# Substitutions in a minibinder against a CdiI immunity protein

The target was a CdiI immunity protein domain-containing protein from Pasteurellaceae.

Target sequence: MYQNLKYLFSSYFHQDWMLTEGETLEDVLNSFKRNESVEILQKVVCELSILLDQKYVGEDFVYSLGCFMIPEKEPDGNILLWLRKIQKYLELT

Starting binder sequence: SRRRVEEVRERVAPLRQELRRPPPIDDEFKDRAYAKFLARAEGKSKEEKLEAYLEFARELVEYARSQ

All structures and outcomes here come from computer predictions, not from measurements.

## R16N

After R16N, in the binder's first helix, the predicted affinity was far lower than that of the starting design. The arginine had rested against target S11 and Y12, hydrogen-bonded to the S11 backbone and formed a salt bridge with target E21. With asparagine, the binder could not be placed reliably. The shorter, neutral side chain probably lacked the reach and charge for that job.

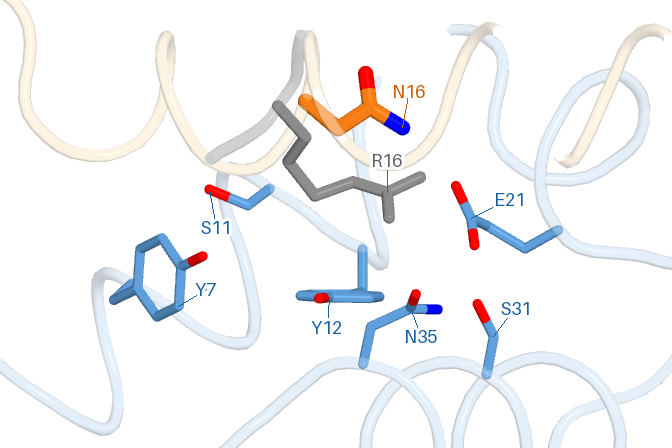
R16N overlaid on the earlier pose near target S11, Y12 and E21, with the old side chain in gray, the new one in orange and target residues in blue. Each close-up shows one of several predicted models, with close polar atoms joined by dashes; the text counts only contacts that most of the models share.

## R20E

Per the model, R20E probably lowered affinity by a wide margin. Binder R20, in the loop after the first helix, had leaned on target Y7, and the variant had no trustworthy binding arrangement. Arginine lies well against aromatic rings, whereas glutamate is shorter and may have been repelled by nearby target E36.

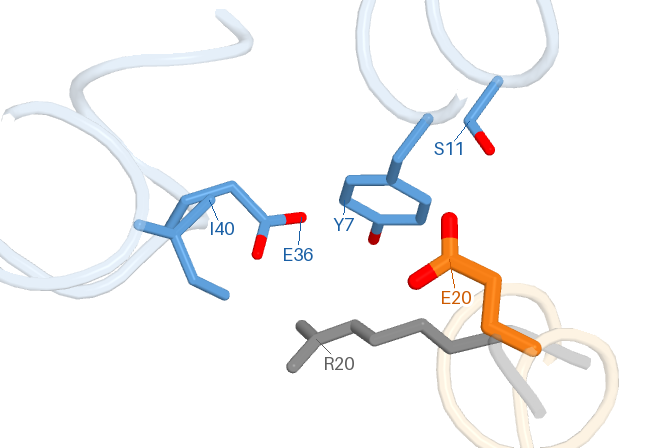
R20E superimposed on the earlier pose, with target Y7, S11, E36 and I40.

## R16Y

The R16Y variant was predicted to lose much of its affinity. The model found no convincing complex to replace the one in which arginine met target S11, Y12 and E21. Tyrosine is large, but its rigid, neutral ring cannot form a salt bridge. Together with R16N, this suggested that neither bulk nor polarity was enough here.

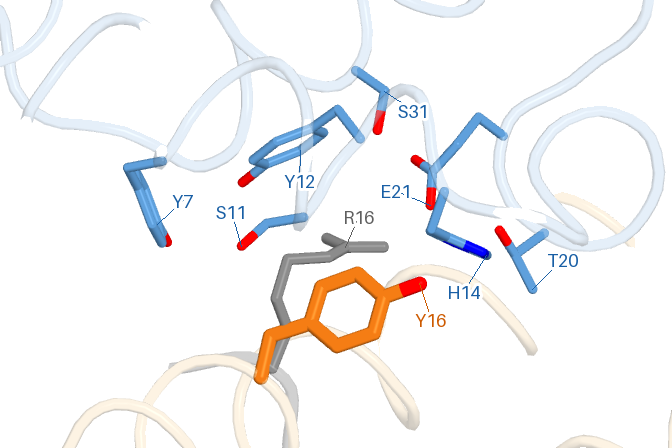
R16Y laid over the earlier pose, among target residues including S11, Y12, H14 and E21.

## Y34H

After Y34H, in the second helix, the computed affinity was higher. Like the tyrosine, the histidine sat against target Q15 and D16 and hydrogen-bonded to D16. Elsewhere, binder R16 and Q17 lost their hydrogen bonds to the backbones of target S11 and N35, respectively.

The smaller polar ring may have fitted this target loop more comfortably, but the contacts did not explain the gain. Y34H was carried forward into the working design, the best sequence so far and the basis for the next comparison.

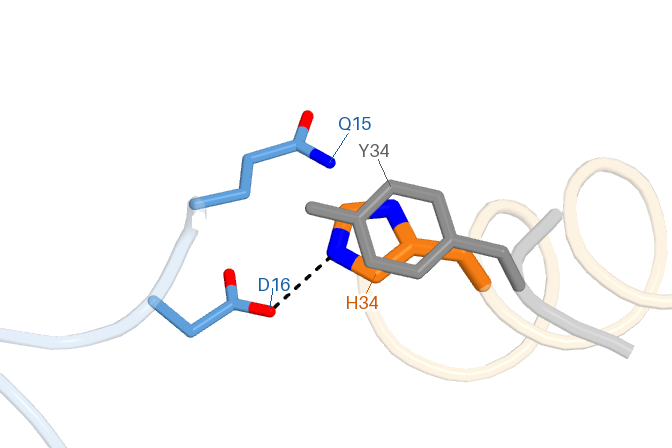
Y34H beside target Q15 and D16.

## R9W

According to the model, R9W probably cut affinity sharply. Binder R9, in the first helix, had hydrogen-bonded to the backbone of target L19 and lain against target T20. Tryptophan touched target T20 and E21 but did not make that bond, perhaps because its stiff ring could not aim a donor at the backbone.

Salt bridges from binder R20 to target E36 and from binder K46 to target E23 also disappeared. New hydrogen bonds, from binder R16 to the target S11 backbone and from binder R20 to target N4, apparently did not compensate.

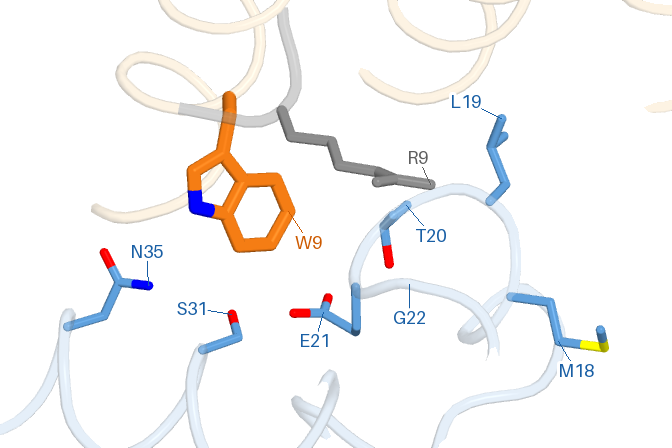
R9W with the target stretch from M18 to G22, plus S31 and N35.

## R9V

The R9V variant was expected to lose affinity. Valine only grazed target T20, and its side chain could not replace the hydrogen bond to the target L19 backbone. The same salt bridges vanished as with tryptophan, while binder R16 regained its bond to the target S11 backbone. The drop was less severe, but both results pointed to a need for a long, flexible hydrogen-bond donor, and R9 stayed.

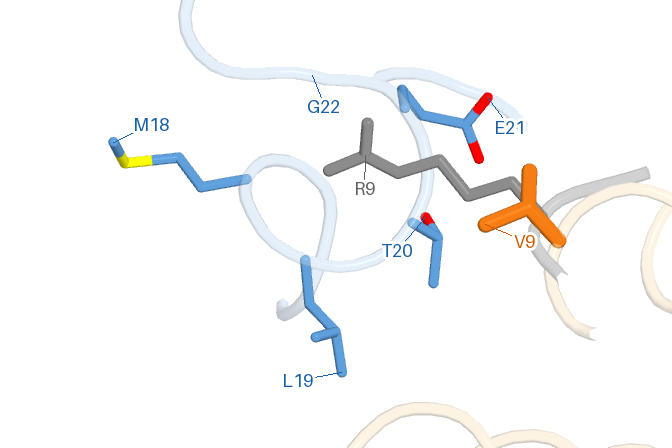
R9V next to target M18, L19, T20, E21 and G22.

## A64G

After A64G, in the third helix, the predicted affinity was about the same. Neither residue made a lasting contact with the target. Glycine tends to loosen a helix, but that may have mattered little so near the end of the chain. The working design kept its alanine.

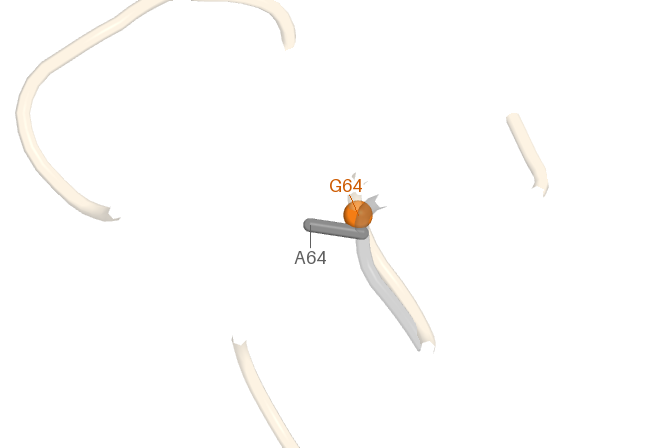
A64G, with no target residue close enough to be drawn.

## V8L

Per the model, V8L probably boosted affinity. Neither valine nor leucine at this first-helix position touched the target consistently, but other contacts changed. Binder R9 gained a salt bridge to target E23, binder V12 settled against target T20, and binder R16 hydrogen-bonded to the target S11 backbone. Meanwhile, R16 lost its contact with target Y12 and its salt bridge to target E21, and binder F37 parted from target D16.

Leucine is larger than valine and favors helices more, so it may have helped indirectly by steadying or repositioning the helix. V8L joined Y34H in the working design.

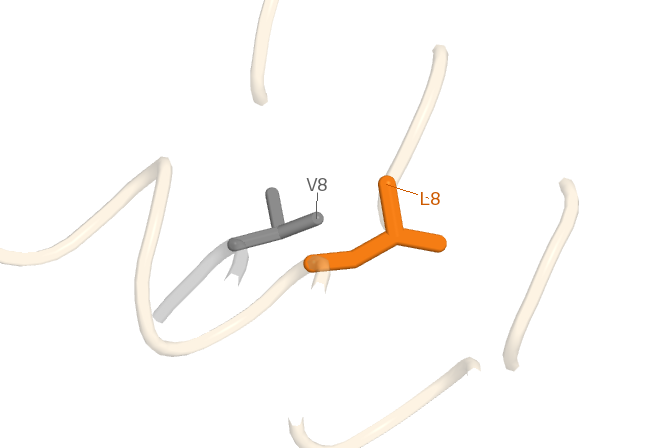
V8L in the binder, with no target residue near enough to show.

## L50W

The L50W variant was predicted to lose a great deal of affinity. In the working design, this third-helix leucine had made a hydrophobic contact with target L19. With tryptophan, the model could not settle on how the binder sat. The new side chain was also hydrophobic, so its much larger ring system was the likely problem.

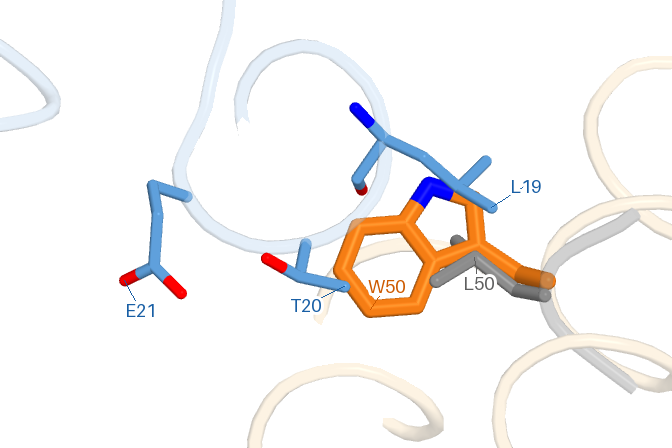
L50W overlaid on the earlier pose, with target L19, T20 and E21.

## K49Y

After K49Y, also in the third helix, the modelled affinity was far lower. The lysine had lain alongside target L19, and the variant gave no dependable complex. Although lysine ends in a charge, its flexible carbon chain can follow a hydrophobic surface. A rigid ring may have fitted poorly there, echoing the result at binder position 50.

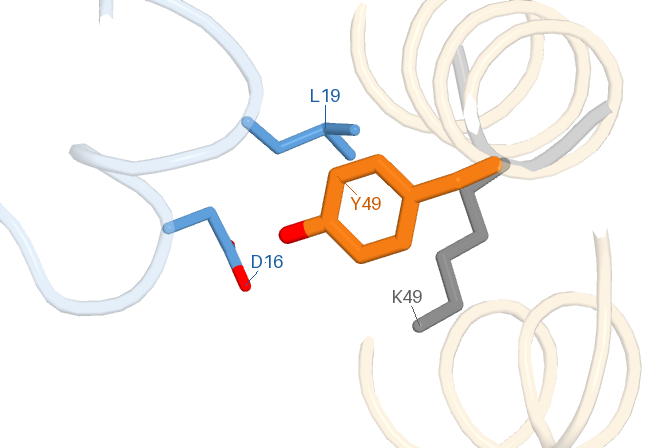
K49Y superimposed on the earlier pose, near target D16 and L19.

## H34L

The model indicated that H34L probably lowered affinity steeply. Histidine had touched target Q15 and D16 and hydrogen-bonded to D16, whereas leucine kept no stable contact. Binder R9 also lost its salt bridge to target E23, and binder F37 came away from target L19. Both tyrosine and histidine could offer the aspartate a hydrogen bond, which suggested that this polar patch needed more than a hydrocarbon side chain.

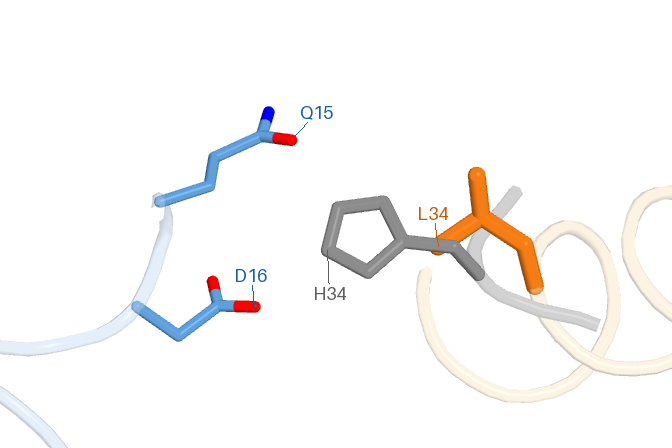
H34L beside target Q15 and D16.

## V12S

The V12S variant was expected to bind more weakly. Binder V12, in the first helix, had rested on target T20, but serine made no persistent contact. Binder R16 recovered its salt bridge to target E21 while losing touch with target H14. Serine is smaller and more polar, so it probably offered less surface to the threonine's methyl group. The valine was retained.

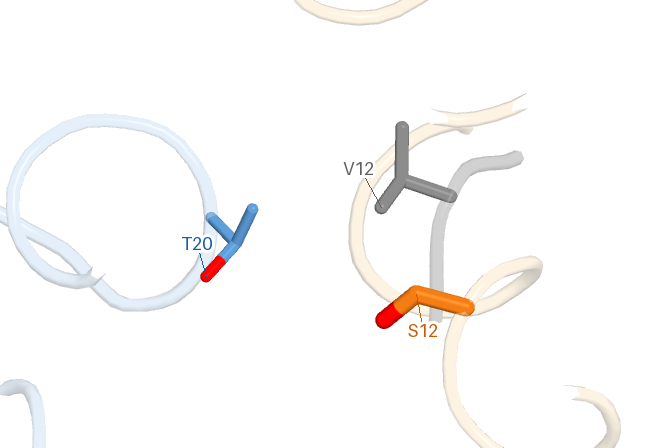
V12S next to target T20.

## Y53M

After Y53M, in the third helix, the computed affinity was much lower. The tyrosine had spanned target D16, L19 and T20, and with methionine the binder's position became uncertain. Methionine is hydrophobic but slender and flexible, and it probably could not stand in for a broad ring tipped with a hydroxyl.

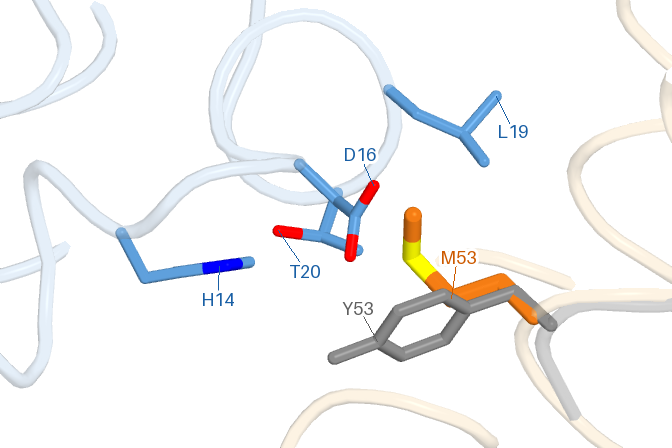
Y53M laid over the earlier pose, with target H14, D16, L19 and T20.

## Y53I

Per the model, Y53I probably reduced affinity greatly. Again, no reliable complex emerged once the tyrosine lying across target D16, L19 and T20 was gone. Isoleucine is shorter and branches close to the backbone, so it may have left that surface poorly covered. Hydrophobicity alone seemed insufficient at this position.

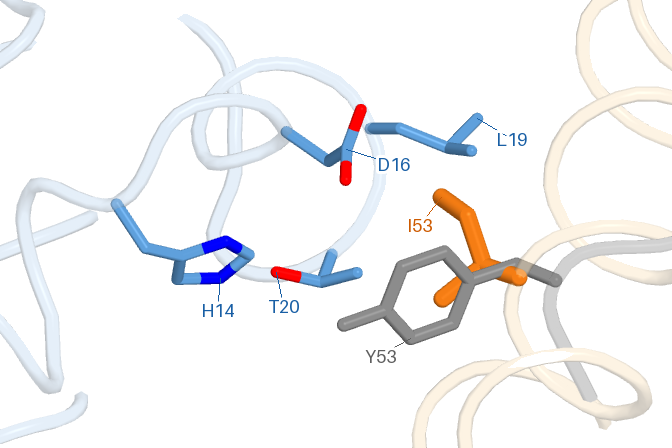
Y53I overlaid on the earlier pose, with target H14, D16, L19 and T20.

## R21F

The R21F variant was predicted to gain affinity. Binder R21, in the loop after the first helix, had formed a salt bridge with target E36, while phenylalanine lay against target Y7 instead. Binder R16 now nestled against target S11 and Y12 and hydrogen-bonded to Y12, giving up its bond to the S11 backbone and its contact with target H14. Binder V12 no longer leaned on target T20.

Pairing aromatic rings can bury nonpolar surface, which may have been worth more than a salt bridge competing with water. The rearrangement at binder R16 could also have contributed. R21F was added to V8L and Y34H in the working design.

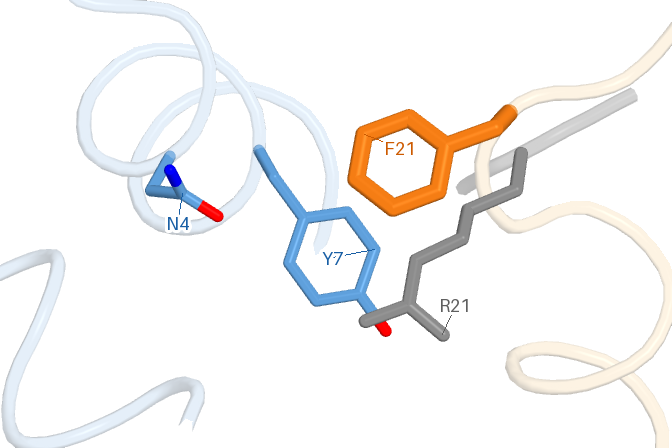
R21F near target N4 and Y7, with the old binder laid onto the new pose.

## Y53F

After Y53F, the predicted affinity was far lower. In the updated working design, the tyrosine had contacted target H14, D16 and T20. Removing just its hydroxyl left the model unable to place the binder with confidence.

No hydrogen bond had been seen from that hydroxyl, so the contacts did not explain the size of the loss. Still, methionine, isoleucine and phenylalanine all lack it, and a polar tip may have suited these polar neighbors.

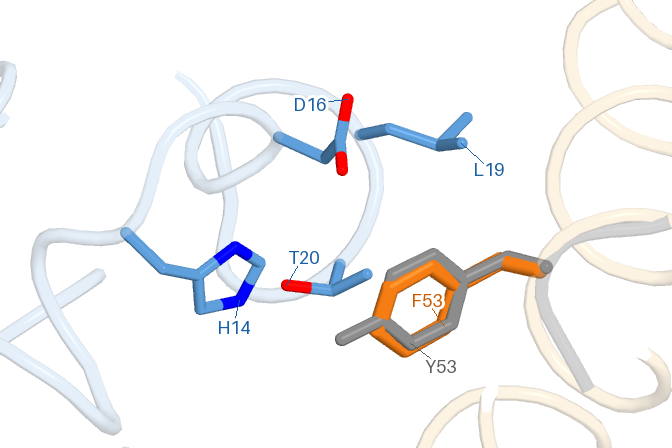
Y53F superimposed on the earlier pose, with target H14, D16, L19 and T20.

## R16N alongside V8L, R21F and Y34H

By the model's estimate, R16N probably caused a large drop in affinity in this background too. Arginine had touched target S11 and Y12, with a hydrogen bond to Y12 and a salt bridge to target E21. Asparagine merely brushed target H14 and E21, the binder shifted, and binder R9 lost its hydrogen bond to the target M18 backbone. The gains elsewhere apparently had not removed the need for arginine's reach.

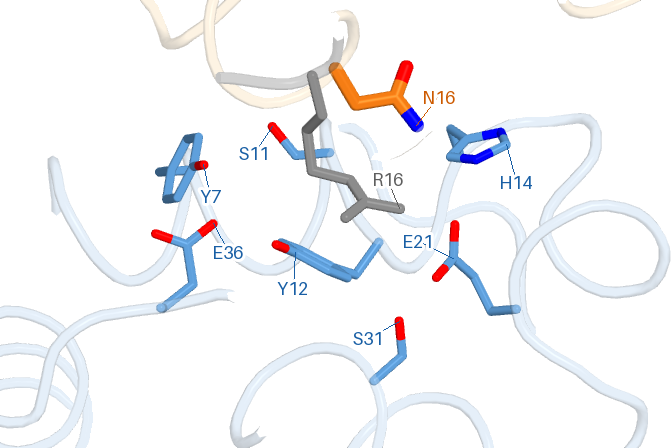
R16N among target residues including S11, Y12, H14 and E21.

## R20A

The R20A variant was expected to lose much of the working design's affinity. This loop arginine had rested against target Y7 and I40 and formed a salt bridge with target E36. Alanine kept only the Y7 contact, and binder L50 also separated from target T20. Since a small neutral residue fared badly, as glutamate had, the position seemed to benefit from arginine's length and positive charge.

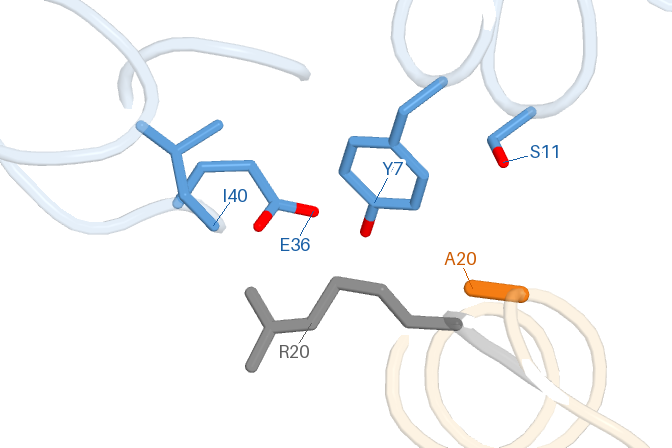
R20A with target Y7, S11, E36 and I40.

## The design with V8L, R21F and Y34H

The best design overall combined V8L, R21F and Y34H. Its predicted binding was far better than that of the starting design, and its interface was modelled with confidence.

Final binder sequence: SRRRVEELRERVAPLRQELRFPPPIDDEFKDRAHAKFLARAEGKSKEEKLEAYLEFARELVEYARSQ

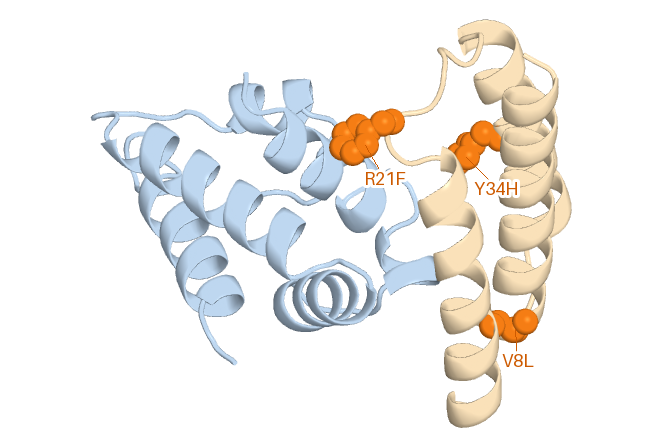
The whole final complex, with the target in pale blue, the binder in pale orange and the side chains changed by V8L, R21F and Y34H as orange spheres.

## What this target wants from a binder

The predictions favored long, positively charged side chains at binder positions 9, 16 and 20. In the final complex, R9 reached the backbone of target M18 and L19 and paired with target E23. Binder R16 engaged target S11, Y12 and E21, and binder R20 met target Y7, E36 and I40. Phenylalanine was preferred at binder position 21, against target Y7.

Along the target's stretch from H14 to T20, the model favored a small, hydrogen-bonding ring at binder position 34, tyrosine with its hydroxyl at 53, and lysine and leucine at 49 and 50. Leucine at binder position 8 seemed to help indirectly, and valine was preferred to serine at 12. Binder Q17, F37 and K46 also contacted the target, but no alternatives were tried there.

The predictions argued against replacing the arginines at 9, 16 and 20, crowding target L19 with aromatic rings from 49 or 50, and putting nonpolar side chains at binder positions 34 or 53.